# Editing a nanobody against a DUF982 protein

The target is a DUF982 domain-containing protein from an unclassified Mesorhizobium.

Target sequence: MALHWFNPPVPVRTERPGIIRNVNNAEKAGEELMKWTKRGPCWDLAVRVCMAVIFDEMGAEEARKAFLAAAKEEGTLLPPNGK

Starting nanobody, numbered sequentially along the chain: QVQLQESGGGLVQPGGSLRLSCAASGFTSDISTMSWVRQAPGEGREWVSSIWTDDGTTYYADSVKGRFTIARDNVKNTLYLLMDSLKSDDTAVYYCARVSLSSFRPSWGQGTQVTVSS

Predicted structure:
């Protein structure tokens, strides 16, 4: 089965400091969401959109946008400038 | 593990009707979607319809709106697809599928053949 690729990937922090995970598809995004703790409105939407994208109901870009917002909500999204 | 088993496919004339069933077994989470996805010979998979198990909201592909109805029996955990006004373009193997919070890897049934031909 073909994966639902994000372009560009969404970079997030991992459990290990200094190690970055580049989330590059809706399937990995769903797995990443399950690790998170805040589970607010952006998380809920991202879960649902990722599920819909897995069945080709929605496009991968919708999951990428929703996942990005959920990553900001969780506080795990890496900023574009790390200074 | 969720196991899915489709039934109800067959040969039908254009304009006819069929009802597909999908028996689900195994555990379910609070948030999941169950879907019908079809694949015609020589083509990729095409999403047909989904139902959300938490709030019962339904969605349909434009190609089937007004002709197909998705429904779920919550007690039996059985998914249905009522297909009316069938066309030759609806000929495909129809798969039942589920994805849930416990895994973002979808579970698929084996498929049931629907053939619309005179």
């Amino acid at each position: 089965m073909a994966l639902h690729w994000f372009n560009p990937p969404v970079p997030v922090r991992t459990e290990r400091p200094g190690i970055i995970r580049n989330v590059n598809n809706a399937e990995k995004a769903g797995e990443e969401l399950m690790k998170w703790t805040k589970r607010g409105p952006c998380w809920d939407l991202a879960v649902r959109v990722c599920m819909a994208v897995i069945f080709d109901e929605m496009g991968a870009e919708e999951a990428r946008k929703a996942f990005l917002a959920a990553a900001k909500e969780e506080g795990t999204l890496l900023p574009p400038n790390g200074k | 593990q969720v196991q899915l088993q489709e039934s109800g496919g067959g040969l039908v004339q254009p304009g006819g009707s069929l009802r597909l069933s999908c028996a689900a077994s195994g555990f379910t989470s609070d948030i999941s979607t169950m879907s019908w996805v079809r694949q015609a010979p020589g083509e990729g998979r095409e999403w047909v319809s989904s139902i959300w198990t938490d709030d019962g909201t339904t969605y349909y592909a434009d190609s089937v709106k007004g002709r197909f109805t998705i429904a779920r029996d919550n007690v039996k955990n059985t998914l249905y697809l009522l297909m009316d006004s069938l066309k030759s373009d609806d000929t495909a193997v129809y798969y039942c599928a589920r994805v849930s919070l416990s895994s973002f890897r979808p579970s698929w049934g084996q498929g049931t053949q629907v053939t619309v031909s005179s």

All structures and binding effects here come from computation, not measurement.

## Thr33 to Val and Phe104 to Met

In the starting binder, our first baseline, Thr33 touches target Phe55, while Phe104 lies against a helical patch of target Gly30, Met34, Val47, Cys50, Met51 and Ile54. Is this mutant a downgrade?

Yes, a predicted downgrade. Val33 adds target Met51, but Met104 keeps only Gly30 and Met51. A flexible chain probably covers the patch less well than a ring, though neither edit is isolated.

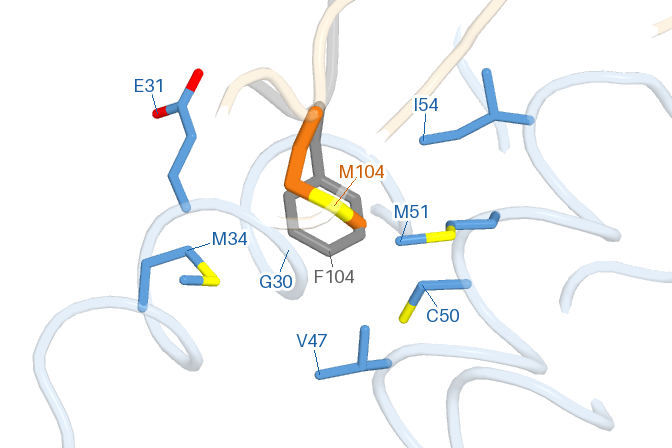
Phe104 to Met, with the old side chain gray, the new one orange, and target residues including Gly30 and Met51 blue. Each close-up shows one of several predicted models, with close polar atoms joined by dashes; only those that persist from model to model count as bonds in the text.

## Ser32 to Asn and Arg98 to Leu

Binder Ser32 grazes target Met51, and Arg98 grazes target Phe55. Does binding rise after these edits?

No, predicted binding falls. Both new residues remain peripheral. Binder Ile31 loses target Arg48 and Met51, which may outweigh the contacts gained by binder Thr33 and Val99.

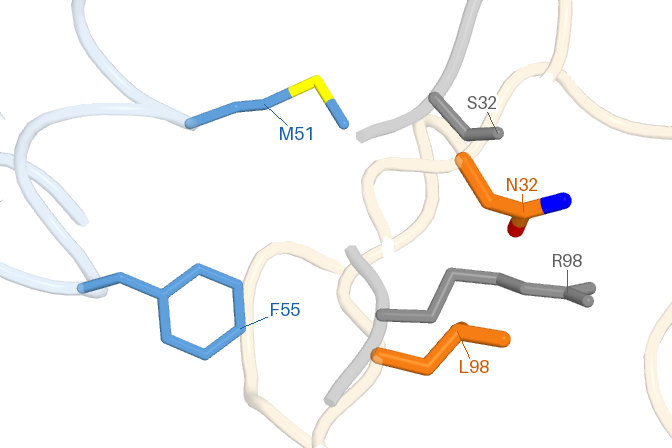
Ser32 to Asn and Arg98 to Leu, with target Met51 and Phe55.

## Ile31 to Thr and Ser32 to Asp

In the binder's CDR1 loop, Ile31 rests on target Arg48 and Met51, and Ser32 skims Met51. What happens to affinity?

Computed affinity falls sharply, and the mutant cannot be placed reliably on the target. Added polarity beside Met51 may be unfavorable, but there are no dependable contacts to confirm this.

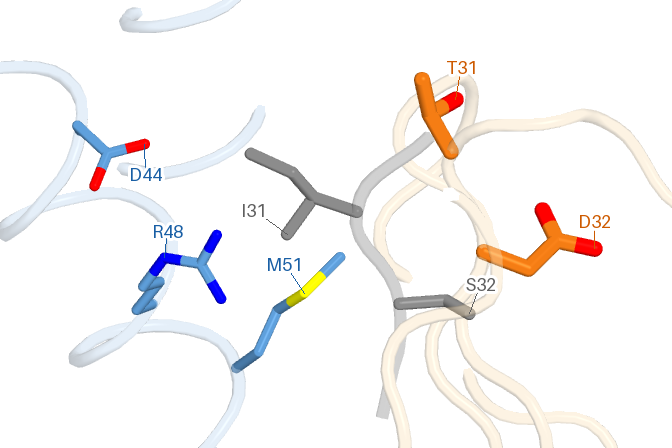
Ile31 to Thr and Ser32 to Asp, with target Asp44, Arg48 and Met51.

## Thr33 to Leu

Binder Thr33 contacts only target Phe55. Does leucine weaken or strengthen the grip?

It strengthens the modelled grip, and this mutant becomes the baseline. Leu33 keeps Phe55 and reaches target Met51 and Ala52. The longer, nonpolar side chain probably covers this hydrophobic stretch of helix more fully.

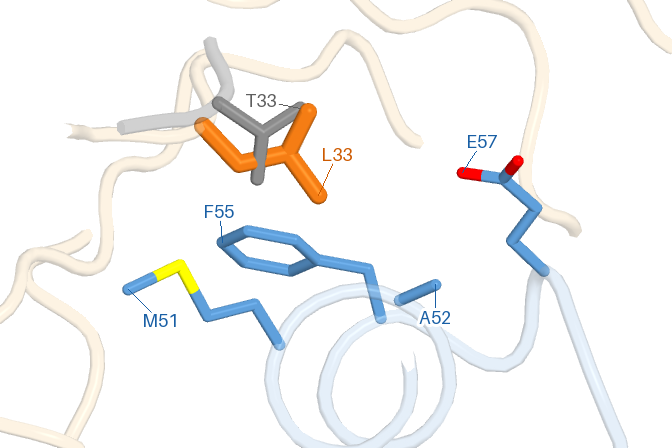
Thr33 to Leu, with target Met51, Ala52, Phe55 and Glu57.

## Leu33 to Arg and Arg105 to Ile

Binder Leu33 spans target Met51, Ala52 and Phe55. Binder Arg105 touches target Glu27 and forms a salt bridge with Glu31. Is this mutant a worse binder?

Yes, it is predicted to bind worse. Arg33 gains a salt bridge to target Glu57 but leaves Phe55, and Ile105 makes no lasting contact. The new charge pair apparently cannot repay these losses.

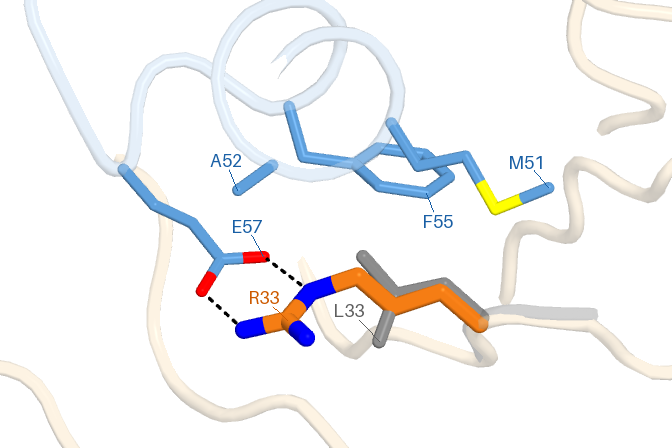
Leu33 to Arg, with target Met51, Ala52, Phe55 and Glu57.

## Ala97 to Gly and Phe104 to Ile

In the binder's CDR3 loop, Ala97 meets target Phe55 and Phe104 covers the helical patch. How do these edits affect binding strength?

Predicted strength decreases greatly. Gly97 hardly reaches Phe55, and Ile104 touches only target Gly30, Glu31 and Met51. Both edits remove hydrophobic bulk, so either could contribute.

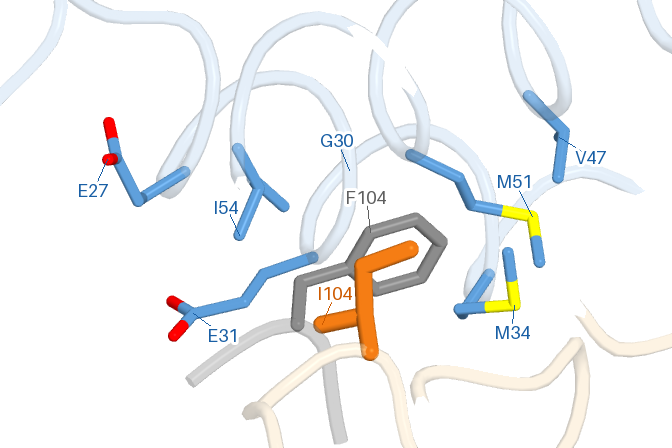
Phe104 to Ile, with target residues including Gly30, Glu31 and Met51.

## Ala97 to Tyr and Val99 to Trp

Binder Ala97 and Val99 both sit against target Phe55, and Val99 also meets target Met51. Should this mutant count as a downgrade?

Yes, a large predicted downgrade, with no trustworthy bound arrangement. The bulky rings may crowd a space suited to small side chains.

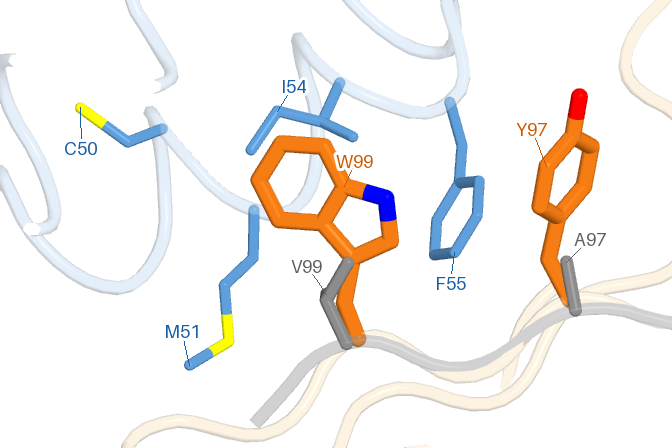
Ala97 to Tyr and Val99 to Trp, overlaid on the baseline pose beside target Cys50, Met51, Ile54 and Phe55.

## Phe104 to Ser

Binder Phe104 reaches from target Gly30 and Met34 across to Met51 and Ile54. Does binding rise with serine here?

No, computed binding falls steeply, and the binder's placement becomes uncertain. Small, polar serine presumably leaves the hydrophobic patch uncovered, suggesting that the ring is an anchor.

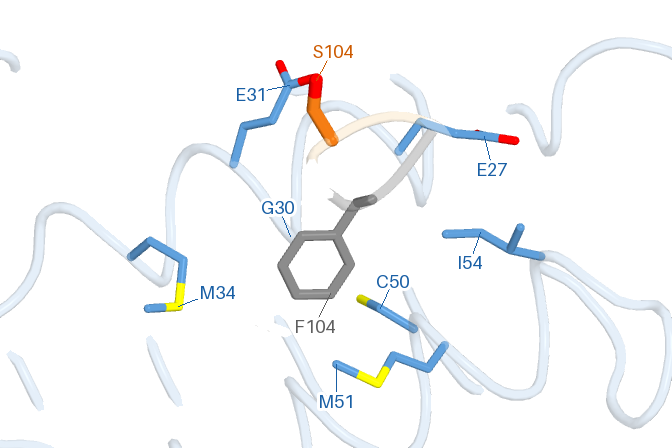
Phe104 to Ser, overlaid on the baseline pose near target Gly30, Met34, Met51 and Ile54.

## Phe104 to Ile

The ring of binder Phe104 counts target Met34, Val47 and Cys50 among its partners. What happens to affinity when isoleucine is the only edit?

Predicted affinity drops sharply. Ile104 touches target Gly30, Glu31, Met51 and Ile54 but misses Met34, Val47 and Cys50. A new salt bridge from binder Arg45 to target Asp56 does not compensate. Hydrophobicity alone seems insufficient without a ring's breadth.

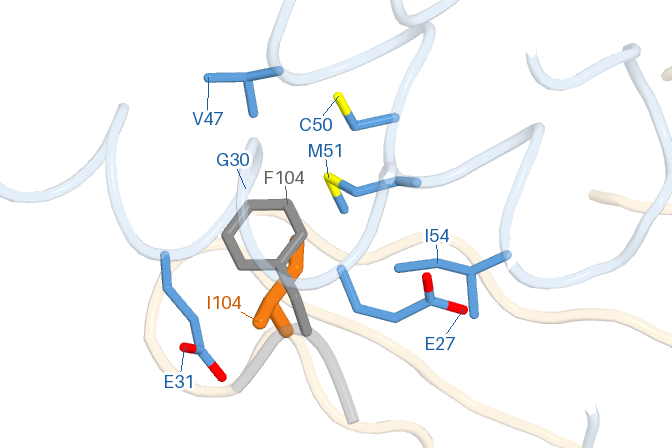
Phe104 to Ile, with target residues including Gly30, Val47, Cys50 and Ile54.

## Ala97 to Gly and Phe104 to Trp

Binder Ala97 touches target Phe55, while Phe104 occupies the patch around target Gly30 and Cys50. Do these edits weaken or strengthen the grip?

They strengthen the predicted grip, and both enter the baseline. Trp104 keeps all of phenylalanine's partners, adds target Glu31 and hydrogen-bonds to the Gly30 backbone. Gly97 only brushes Phe55. The broad indole ring and its NH group plausibly suit the patch, though this mutant alone cannot separate the edits.

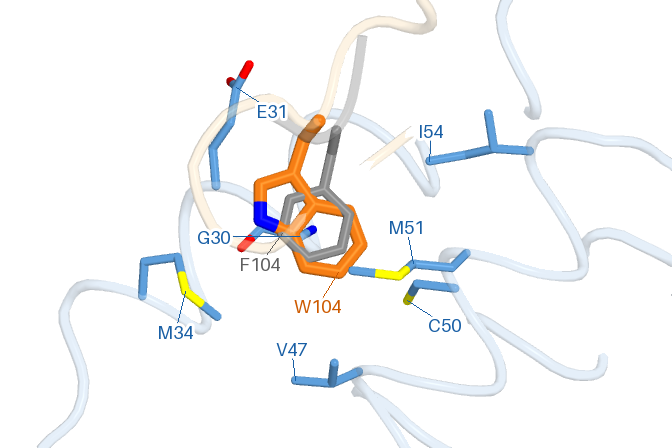
Phe104 to Trp, with target residues including Gly30, Glu31, Met34 and Cys50.

## Trp52 to Met and Val99 to Leu

Binder Trp52, in CDR2, lies on target Arg48 and Met51. Binder Val99 now contacts target Met51, Ile54 and Phe55. Does this mutant bind worse than the baseline?

Yes, it is expected to. Leu99 keeps the same partners, but binder Met52 and Leu101 both lose Met51, while binder Asp55 gains a salt bridge to target Arg48. Losing the ring or crowding position 99 could be responsible; the contacts do not settle it.

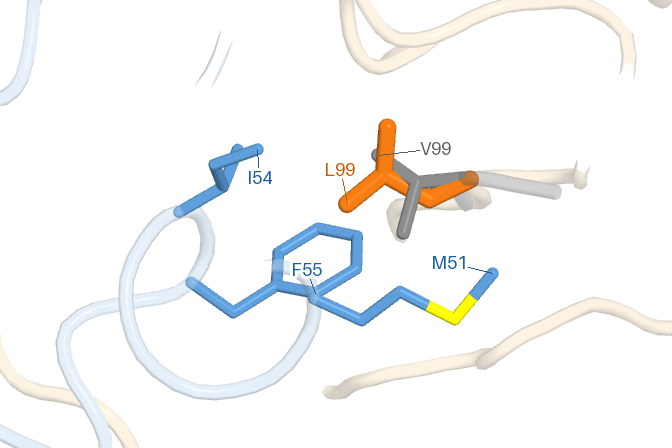
Val99 to Leu, with target Met51, Ile54 and Phe55.

## Tyr59 to Phe

Binder Tyr59 makes only glancing contact with target Glu57. What does removing its hydroxyl do to binding strength?

Computed strength is essentially unaffected, and the baseline keeps tyrosine. Phe59 is just as peripheral, so the hydroxyl seems to contribute little.

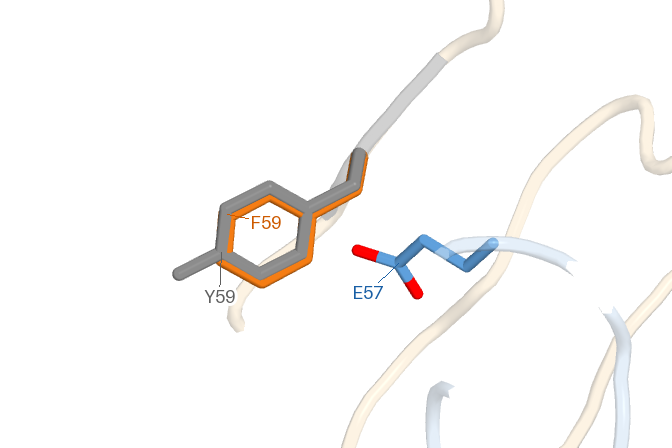
Tyr59 to Phe, with target Glu57.

## Gly97 to Ala

Binder Gly97 scarcely reaches target Phe55. Is restoring alanine a downgrade?

No, it is predicted to be a lateral move, and Gly97 stays. Ala97 regains the Phe55 contact without clear benefit. This points to Trp104 as the source of the earlier paired gain.

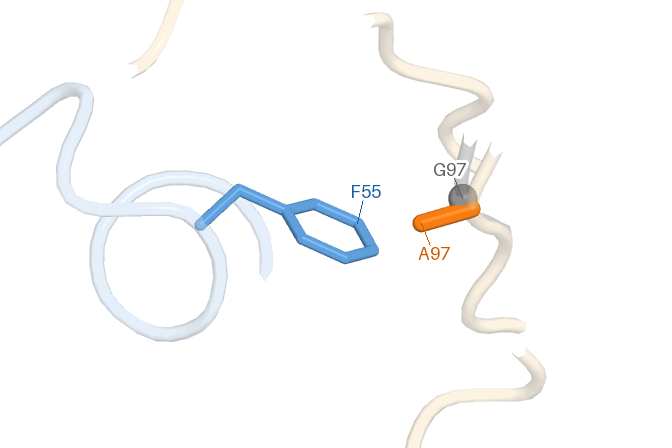
Gly97 to Ala, with target Phe55.

## Ile31 to Trp and Ser35 to Ile

Binder Ile31 now only skims target Arg48 and Met51, while Ser35 sits against target Phe55. Does binding rise with larger side chains?

No, predicted binding falls a long way. Trp31 reaches target Val47 and Arg48, and Ile35 keeps Phe55. However, binder Trp47 loses target Phe55 and Asp56, and binder Arg105 loses its salt bridge to target Glu31. The added bulk may shift the whole binder.

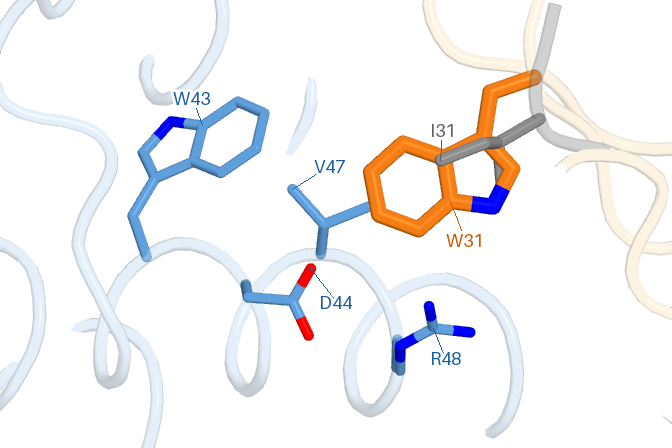
Ile31 to Trp, with target Trp43, Asp44, Val47 and Arg48.

## Ile31 to Met and Gly97 to Leu

Binder Ile31 lies at the fringe of target Arg48 and Met51, and Gly97 at the fringe of target Phe55. What happens to affinity?

Modelled affinity falls. Met31 engages Met51 and Leu97 engages Phe55, but binder Trp108 loses Phe55. Leucine may simply displace an existing partner of that ring, although either edit could carry the cost.

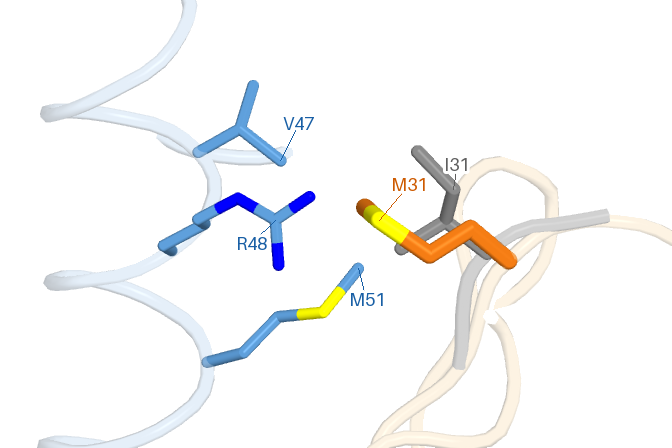
Ile31 to Met, with target Val47, Arg48 and Met51.

## Trp52 to Phe and Arg98 to Ile

Binder Trp52 contacts target Arg48 and Met51, while Arg98 just brushes target Phe55. Do these edits weaken or strengthen the grip?

They strengthen the predicted grip, and both are kept. Phe52 retains only Arg48, and Ile98 stays peripheral. Binder Asp55 gains a salt bridge to Arg48, and binder Ile31 and Tyr59 settle against target Met51 and Glu57 respectively, while binder Leu101 and Trp104 lose some packing. A smaller ring may let CDR2 sit closer. Yet the Met52 mutant gains the same salt bridge and fares worse, so that bridge alone is no explanation, and Ile98 may matter too.

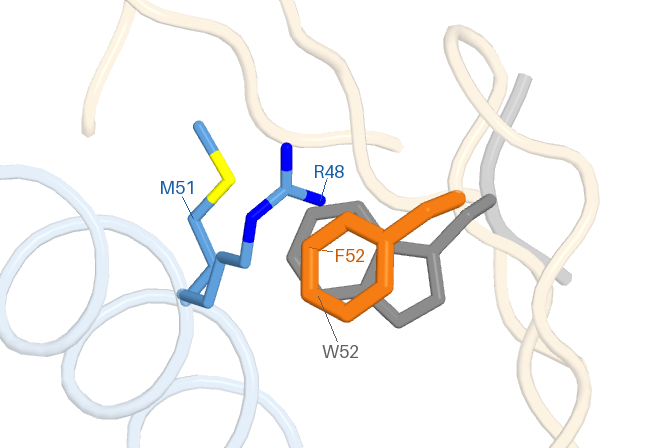
Trp52 to Phe, with target Arg48 and Met51.

## What this target wants from a binder

The best design carries Thr33 to Leu, Trp52 to Phe, Ala97 to Gly, Arg98 to Ile and Phe104 to Trp. It is predicted to bind far better than the start, with a confidently modelled interface.

Final sequence: QVQLQESGGGLVQPGGSLRLSCAASGFTSDISLMSWVRQAPGEGREWVSSIFTDDGTTYYADSVKGRFTIARDNVKNTLYLLMDSLKSDDTAVYYCGIVSLSSWRPSWGQGTQVTVSS

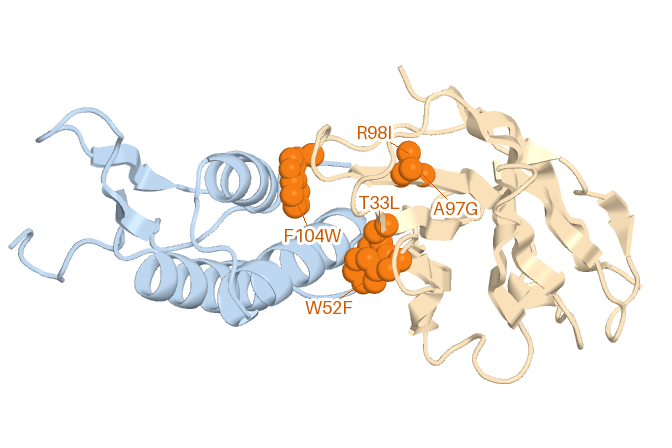
The final complex, with the target pale blue, the binder pale orange and the changed side chains as orange spheres.

The predictions favor a broad aromatic at binder position 104, where tryptophan covers the helical patch and bonds to the backbone of target Gly30. They also favor leucine at 33, against target Met51, Ala52 and Phe55. Binder Ser35, Trp47, Val99, Pro106 and Trp108 surround that same Phe55, with either glycine or alanine acceptable at 97. Beside target Arg48, the favored arrangement is binder Phe52, tested only alongside Ile98, with acidic Asp54 and Asp55.

The predictions argue against serine or isoleucine at 104. On the weaker evidence of paired edits, they also discourage extra bulk at 35, 97 and 99, added polarity at 31 and 32, and trading hydrophobic coverage at 33 for a salt bridge.